# Tuning a nanobody against the exodeoxyribonuclease 7 small subunit

The starting design was a 125-residue nanobody that had no reliably predicted position on its target, the exodeoxyribonuclease 7 small subunit from Eubacteriales. All structures and outcomes here came from computation, not from experiment.

Target: MSKSVKIEKSFEEAIAELEQIVVKLEKGEATLEESITSFQQGIELSRYCAAKLDEAEKKITMLIQDEEGNLQEKDFNM

Starting nanobody: QVQLVESGGGVVQPGRSLRLSCAASGSTGTILSMGWYRQAPGKQRELVASISTVTDTTNYADSVKGRFTISRDNSKNTMYLQMNSLKPEDTAVYYCYAEVYDSDDDPDGDIYAYWGQGTQVTVSS

Co-folded model of the target and the binder:
């Protein structure tokens, strides 16, 4: 029976990997099977990055709405 | 769902070699990286070696650098750990590990860690 645990890959990590996939595909040196696998990885990582960005946008929007009439950078206390 | 099955463990004398295999099967998701962890009795599980299927980058624990080599076959669903110059301190249960983007759900895929059941490696004279 397999165990699975949800993990977090950072947005920065995921976007860097996506960049490497694009580089690999642009060189055109991979076999057809390798290219299809890389393309699938790219699509999946692109979706992951988009989801993380959407989460960040929602968080920023909620902070702004909570602080209507106040500083938009309330968490910037330093 | 991805299922990981290890093989290749056993009992060997110091200085000898073993090759572990990990076959990924079952399902659907995209494997982003694979690796090996080990756990000796009474110790915490530690990373031994990993390989990214995205960047082809390998990482090794300092204790195994130069002795162990992680690789993948061309199918990309089987991973190997070549363990040379084995020492008694390499004795542990070795677990296959994979990070998988799961999956064919459109909305928001997530990344999951999968673990094999482990294979015992014992190095003793």
């Amino acid at each position: 029976m397999s165990k699975s645990v949800k993990i977090e890959k950072s947005f920065e990590e995921a976007i860097a990997e996506l960049e490497q996939i694009v580089v690999k595909l642009e060189k055109g040196e991979a076999t057809l099977e390798e290219s299809i696998t890389s393309f699938q990885q790219g699509i999946e990582l692109s979706r992951y990055c988009a989801a993380k960005l959407d989460e960040a946008e929602k968080k920023i929007t909620m902070l702004i709405q909570d602080e209507e009439g106040n500083l938009q950078e309330k968490d910037f206390n330093m | 769902q991805v299922q990981l099955v290890e093989s290749g463990g056993g009992v060997v004398q110091p200085g000898r070699s073993l090759r572990l295999s990990c076959a990924a099967s079952g399902s659907t998701g995209t494997i982003l990286s694979m690796g090996w962890y080990r756990q000796a009795p009474g110790k915490q599980r530690e990373l031994v070696a990993s390989i990214s299927t995205v960047t082809d980058t390998t990482n090794y624990a300092d204790s195994v650098k130069g002795r162990f080599t992680i690789s993948r076959d061309n199918s990309k669903n089987t991973m190997y750990l070549q363990m040379n110059s084995l020492k008694p301190e390499d004795t542990a249960v070795y677990y296959c590990y994979a990070e998988v983007y799961d999956s064919d759900d459109d909305p928001d895929g997530d990344i999951y860690a999968y673990w094999g059941q482990g294979t015992q490696v014992t190095v003793s004279s």

Numbering is sequential along each chain, rather than by an antibody scheme. Residues are the nanobody's unless marked as the target's.

1. L32->N + I111->L gave a predicted gain and became the running best. The nanobody now had a defined pose. In CDR3, L111 hydrogen-bonded backbone to backbone with target I7 and lay against target I7 and K9, while N32 in CDR1 only grazed target K9 and E17. Neither mutation could be credited separately.

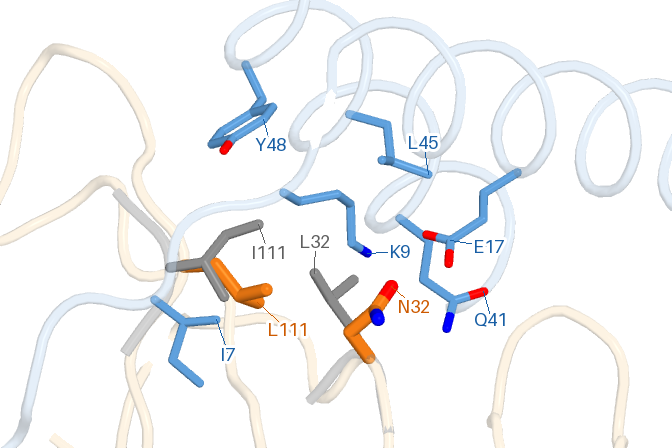
L32->N + I111->L near target I7, K9 and E17, with old side chains gray, new ones orange and target residues blue. Here and below, any dashes link polar atoms that lie close in one sampled model; the description keeps to bonds found in a majority of the models.

2. Y101->R + D110->E scored below the running best, and the pose became uncertain. Y101 had hydrogen-bonded to target K9 and nestled against target E44, L45 and Y48, while D110 had formed a salt bridge with target K6. Glutamate keeps that charge, so replacing the ring seemed the likelier cause.

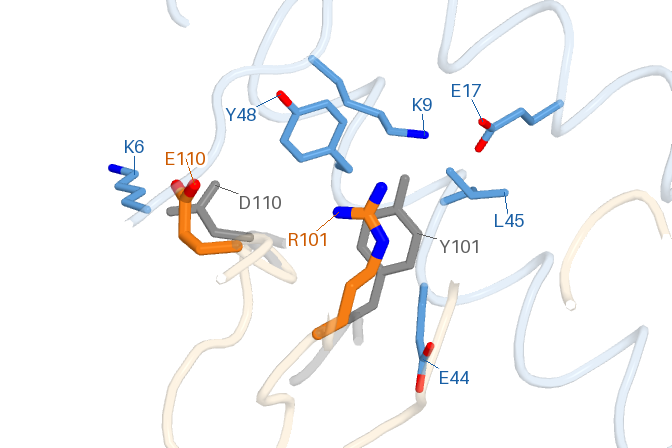
Y101->R + D110->E with target K6, K9, E44, L45 and Y48.

3. With T53->V + Y101->D, predicted affinity fell sharply. No dependable pose remained. Valine lacks the hydroxyl with which T53, in CDR2, had bonded to target Q41, and aspartate would put a negative charge near target E44 in place of a ring. Either could have hurt.

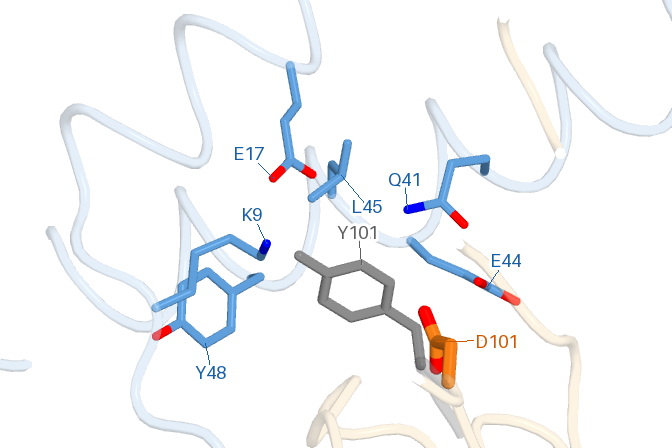
Y101->D among target K9, E44, L45 and Y48.

4. E99->W brought a large predicted loss. E99 had rested against target I7, but the mutant could not be placed with confidence. Tryptophan was probably too bulky for this spot.

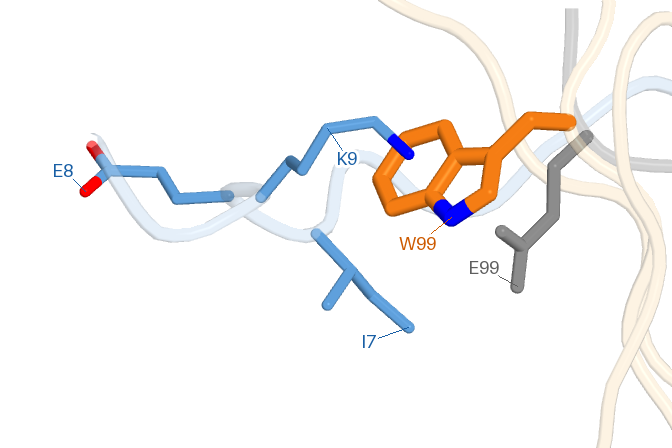
E99->W beside target I7, E8 and K9.

5. T30->S left the modelled interaction essentially unchanged and was not kept. This CDR1 position traded contact with target Q41 for a hydrogen bond to target E44, while D108 came near the like-charged target E55. Either small hydroxyl side chain appeared acceptable.

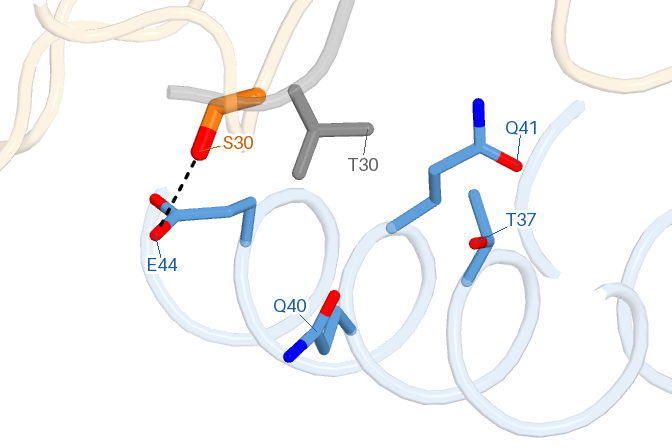
T30->S near target Q40, Q41 and E44.

6. N32->D + G109->D scored level with the running best, which stayed in place. Both positions had been marginal contacts. D32 formed a salt bridge with target K9 but neighbored target E17, and D109 touched target R47 but neighbored target E44. Attraction and repulsion may have cancelled.

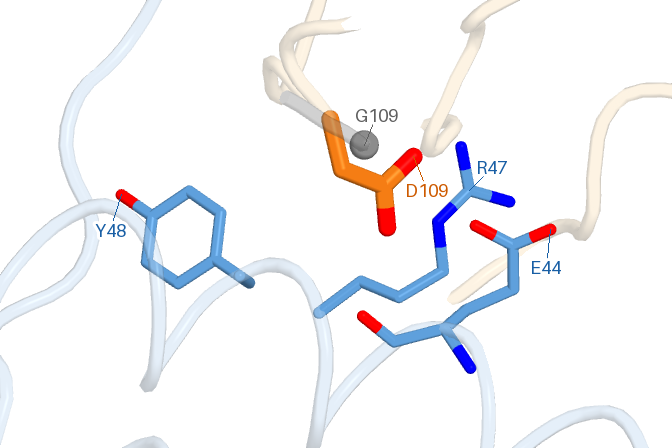
G109->D with target E44, R47 and Y48.

7. D108->Y made the modelled interaction stronger and was carried forward. The aspartate had touched target A51, and the tyrosine also reached target D54. A neutral ring plausibly suited this partly acidic stretch of helix better than a carboxylate. Elsewhere, E99 gained a salt bridge with target K9, Y101 a hydrogen bond to target E17, and S103 a backbone hydrogen bond to target E44.

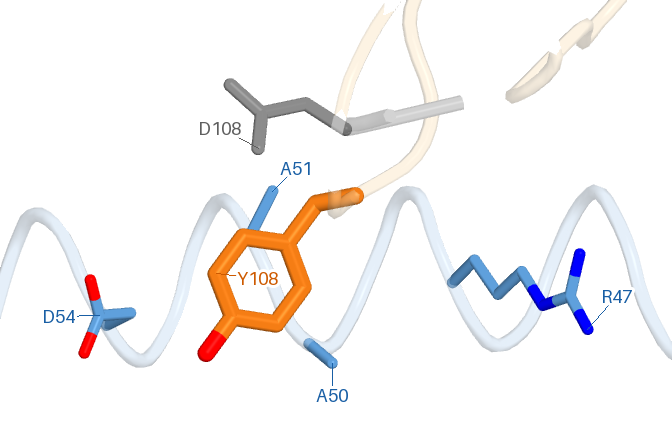
D108->Y alongside target A50, A51 and D54.

8. Y108->D + A113->D scored far below the running best. A113 had paired its backbone with target V5 and leaned on target I7. The mutant had no clear pose, although earlier designs with D108 did, which suggested that a charge at 113 fitted poorly beside those hydrophobic residues.

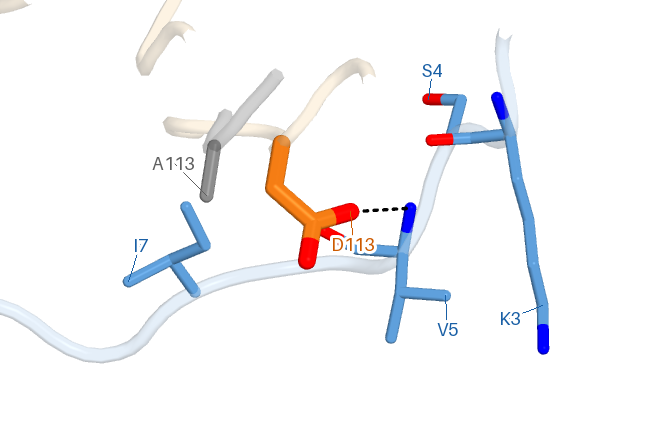
A113->D next to target V5 and I7.

9. D110->E made no appreciable predicted difference and was set aside. Both acids lay against target K6 and formed a salt bridge with it, so the flexible lysine apparently accommodated either length.

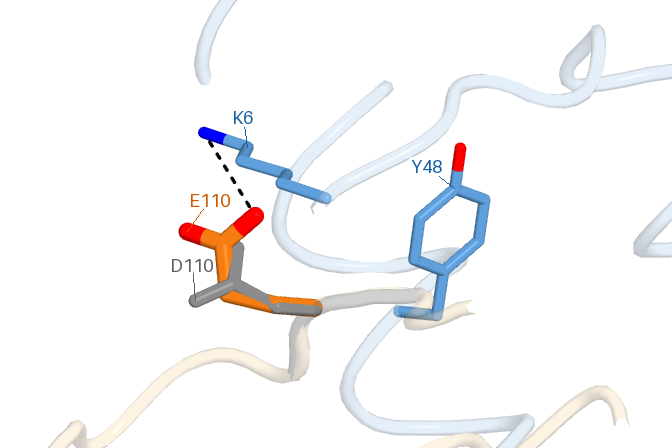
D110->E with target K6 and Y48.

10. Predicted affinity dropped steeply with Y101->Q + S103->K. The model no longer settled on a pose. Glutamine could hardly reproduce the ring's packing, and lysine would bring bulk and positive charge to where S103 had hydrogen-bonded with target E44 and R47. Their effects could not be separated.

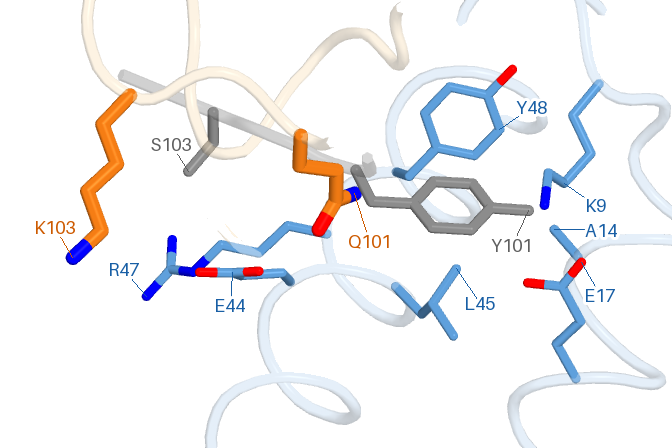
Y101->Q + S103->K among target E17, E44, L45, R47 and Y48.

11. For S103->N + D110->S, the modelled interaction got weaker. N103 merely brushed target E44 and R47, losing the serine's hydrogen bonds. S110 held target K6 with a hydrogen bond instead of a salt bridge, and Y108 lost touch with target D54. Any of these may have contributed.

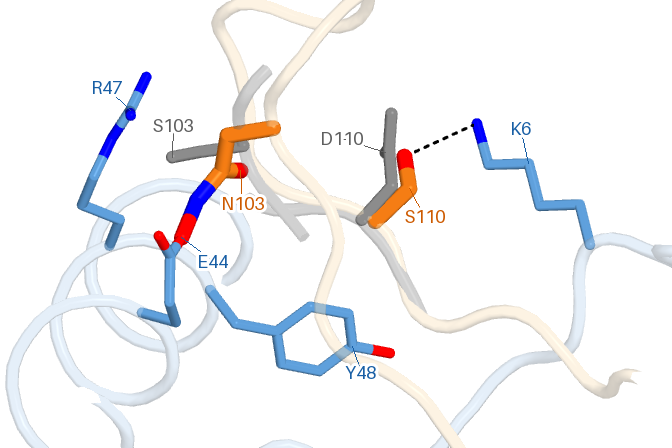
S103->N + D110->S with target K6, E44 and R47.

12. Y97->I + S103->Q produced a heavy predicted loss. The placement became unreliable. Y97 had only skimmed target I7, so disrupting the hydrogen bonds of S103 was a plausible cause, though losing Y97 could also have unsettled the nanobody itself.

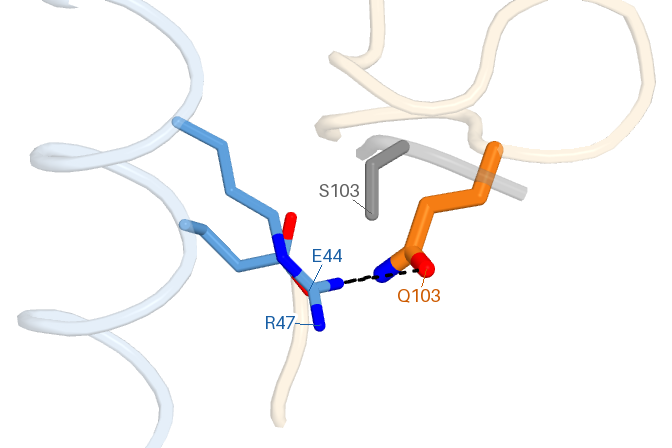
S103->Q beside target E44 and R47.

13. Y101->R on its own made the modelled interaction much weaker. The defined pose disappeared, even though arginine might have paired with target E17 or E44. The site seemed to need a ring against target L45 and Y48 more than a complementary charge, consistent with every replacement tried there.

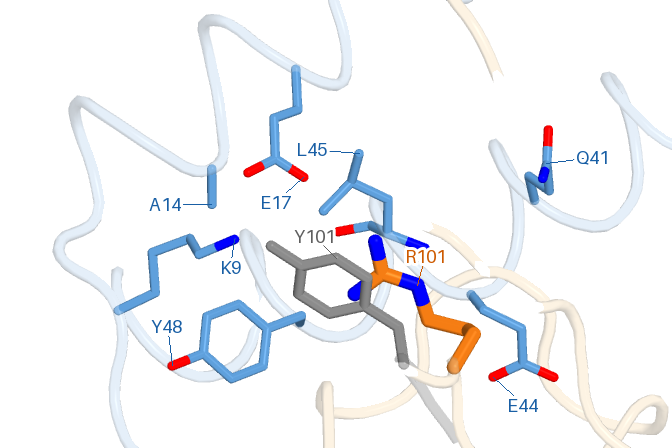
Y101->R laid onto the earlier design's pose, with target K9, E17, E44, L45 and Y48.

14. L111->R lowered predicted affinity greatly. Leucine had sat against target I7, K9 and Y48, whereas the mutant had no trustworthy placement. Arginine likely spoiled that nonpolar packing while bringing positive charge close to target K9.

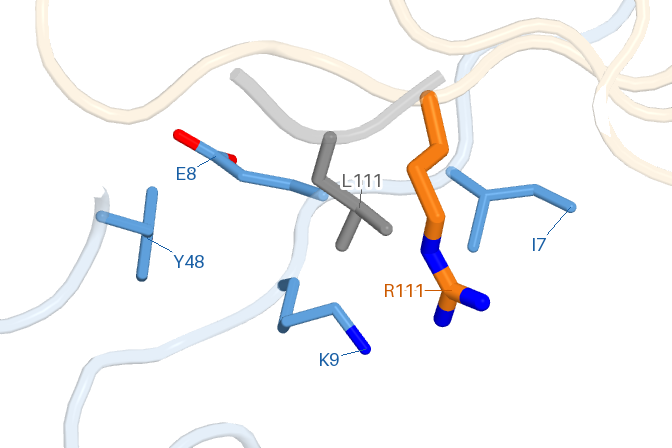
L111->R among target I7, K9 and Y48.

15. A large predicted loss followed Y108->D + L111->G. The pose was again uncertain. Reverting position 108 gave up an earlier gain, and glycine removed the leucine's packing and probably loosened the backbone that had paired with target I7.

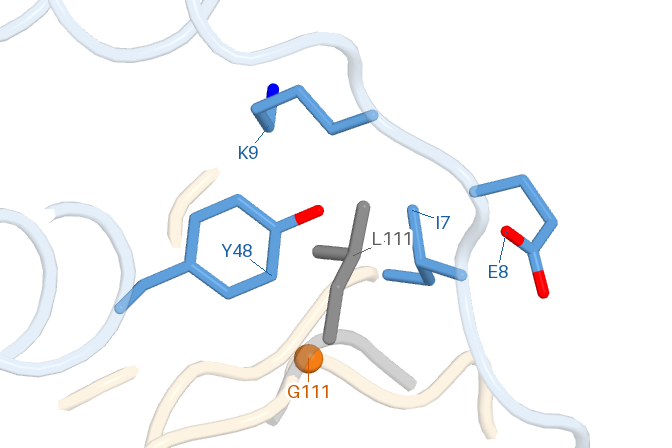
L111->G near target I7, K9 and Y48.

16. D102->E + D110->E scored above the running best and replaced it. D102 had sat close to the like-charged target E44, which E102 only grazed, while E110 kept the salt bridge with target K6. Since D110->E alone had been neutral, eased repulsion at 102 was the likelier explanation. T30 also gained contact with target Q40, though Y101 lost its hydrogen bond to target K9.

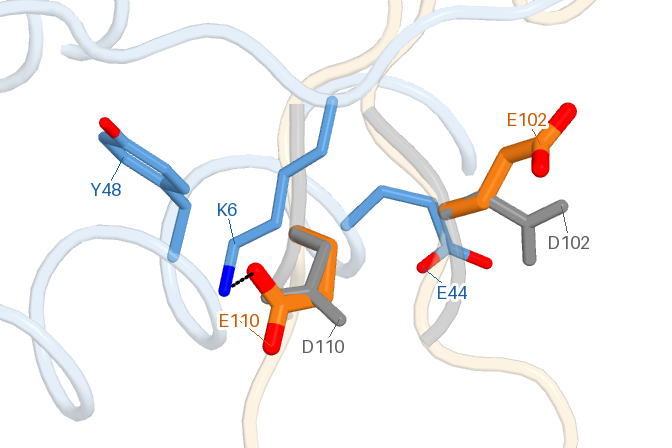
D102->E + D110->E with target K6, E44 and Y48.

17. Predicted affinity rose with V54->I + P107->G, and both were kept. Like the valine, I54 in CDR2 lay against target Q20 and I21, and position 107 stayed at the fringe of target R47. S103 and Y108 lost some packing. A fuller fit or a freer loop was possible, but the contacts did not explain the gain.

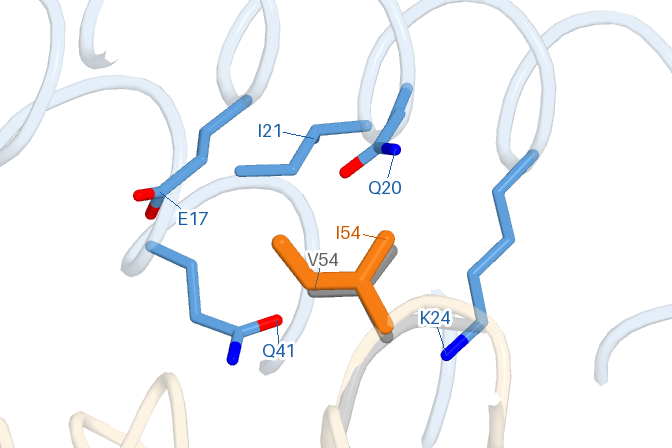
V54->I near target Q20, I21 and K24.

The overall best was mutant 17, which scored far above the start, with a moderately confident predicted interface. It carried L32->N + V54->I + D102->E + P107->G + D108->Y + D110->E + I111->L.

Final nanobody: QVQLVESGGGVVQPGRSLRLSCAASGSTGTINSMGWYRQAPGKQRELVASISTITDTTNYADSVKGRFTISRDNSKNTMYLQMNSLKPEDTAVYYCYAEVYESDDDGYGELYAYWGQGTQVTVSS

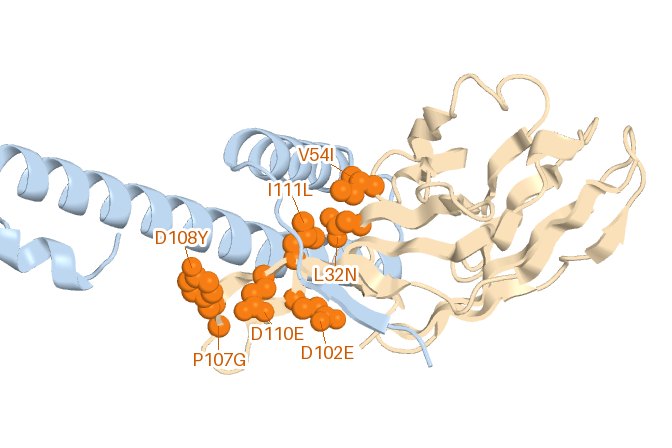
The final complex, with the target pale blue, the nanobody pale orange and side chains that differ from the start as orange spheres.

The predictions favored a binder that gripped both the target's N-terminal strand and its helices. Along the strand, the backbones of L111, A113 and W115 paired with target I7, V5 and K3. The preferred side chains were leucine at 111, a small nonpolar residue at 113, glutamate at 99 facing target K9, and either acid at 110 facing target K6.

On the helices, the models favored tyrosine at 101 against target E17, E44, L45 and Y48, a compact serine at 103 bonding to target E44 and R47, and tyrosine at 108 by target A51 and E55. T53 added a hydrogen bond to target Q41, and I54 covered target Q20 and I21.

The clearest things to avoid, by these predictions, were arginine at 101 or 111 and tryptophan at 99. Mutants with paired changes also argued, less directly, against larger residues at 103, aspartate at 113, glycine at 111 and acids crowding target E44.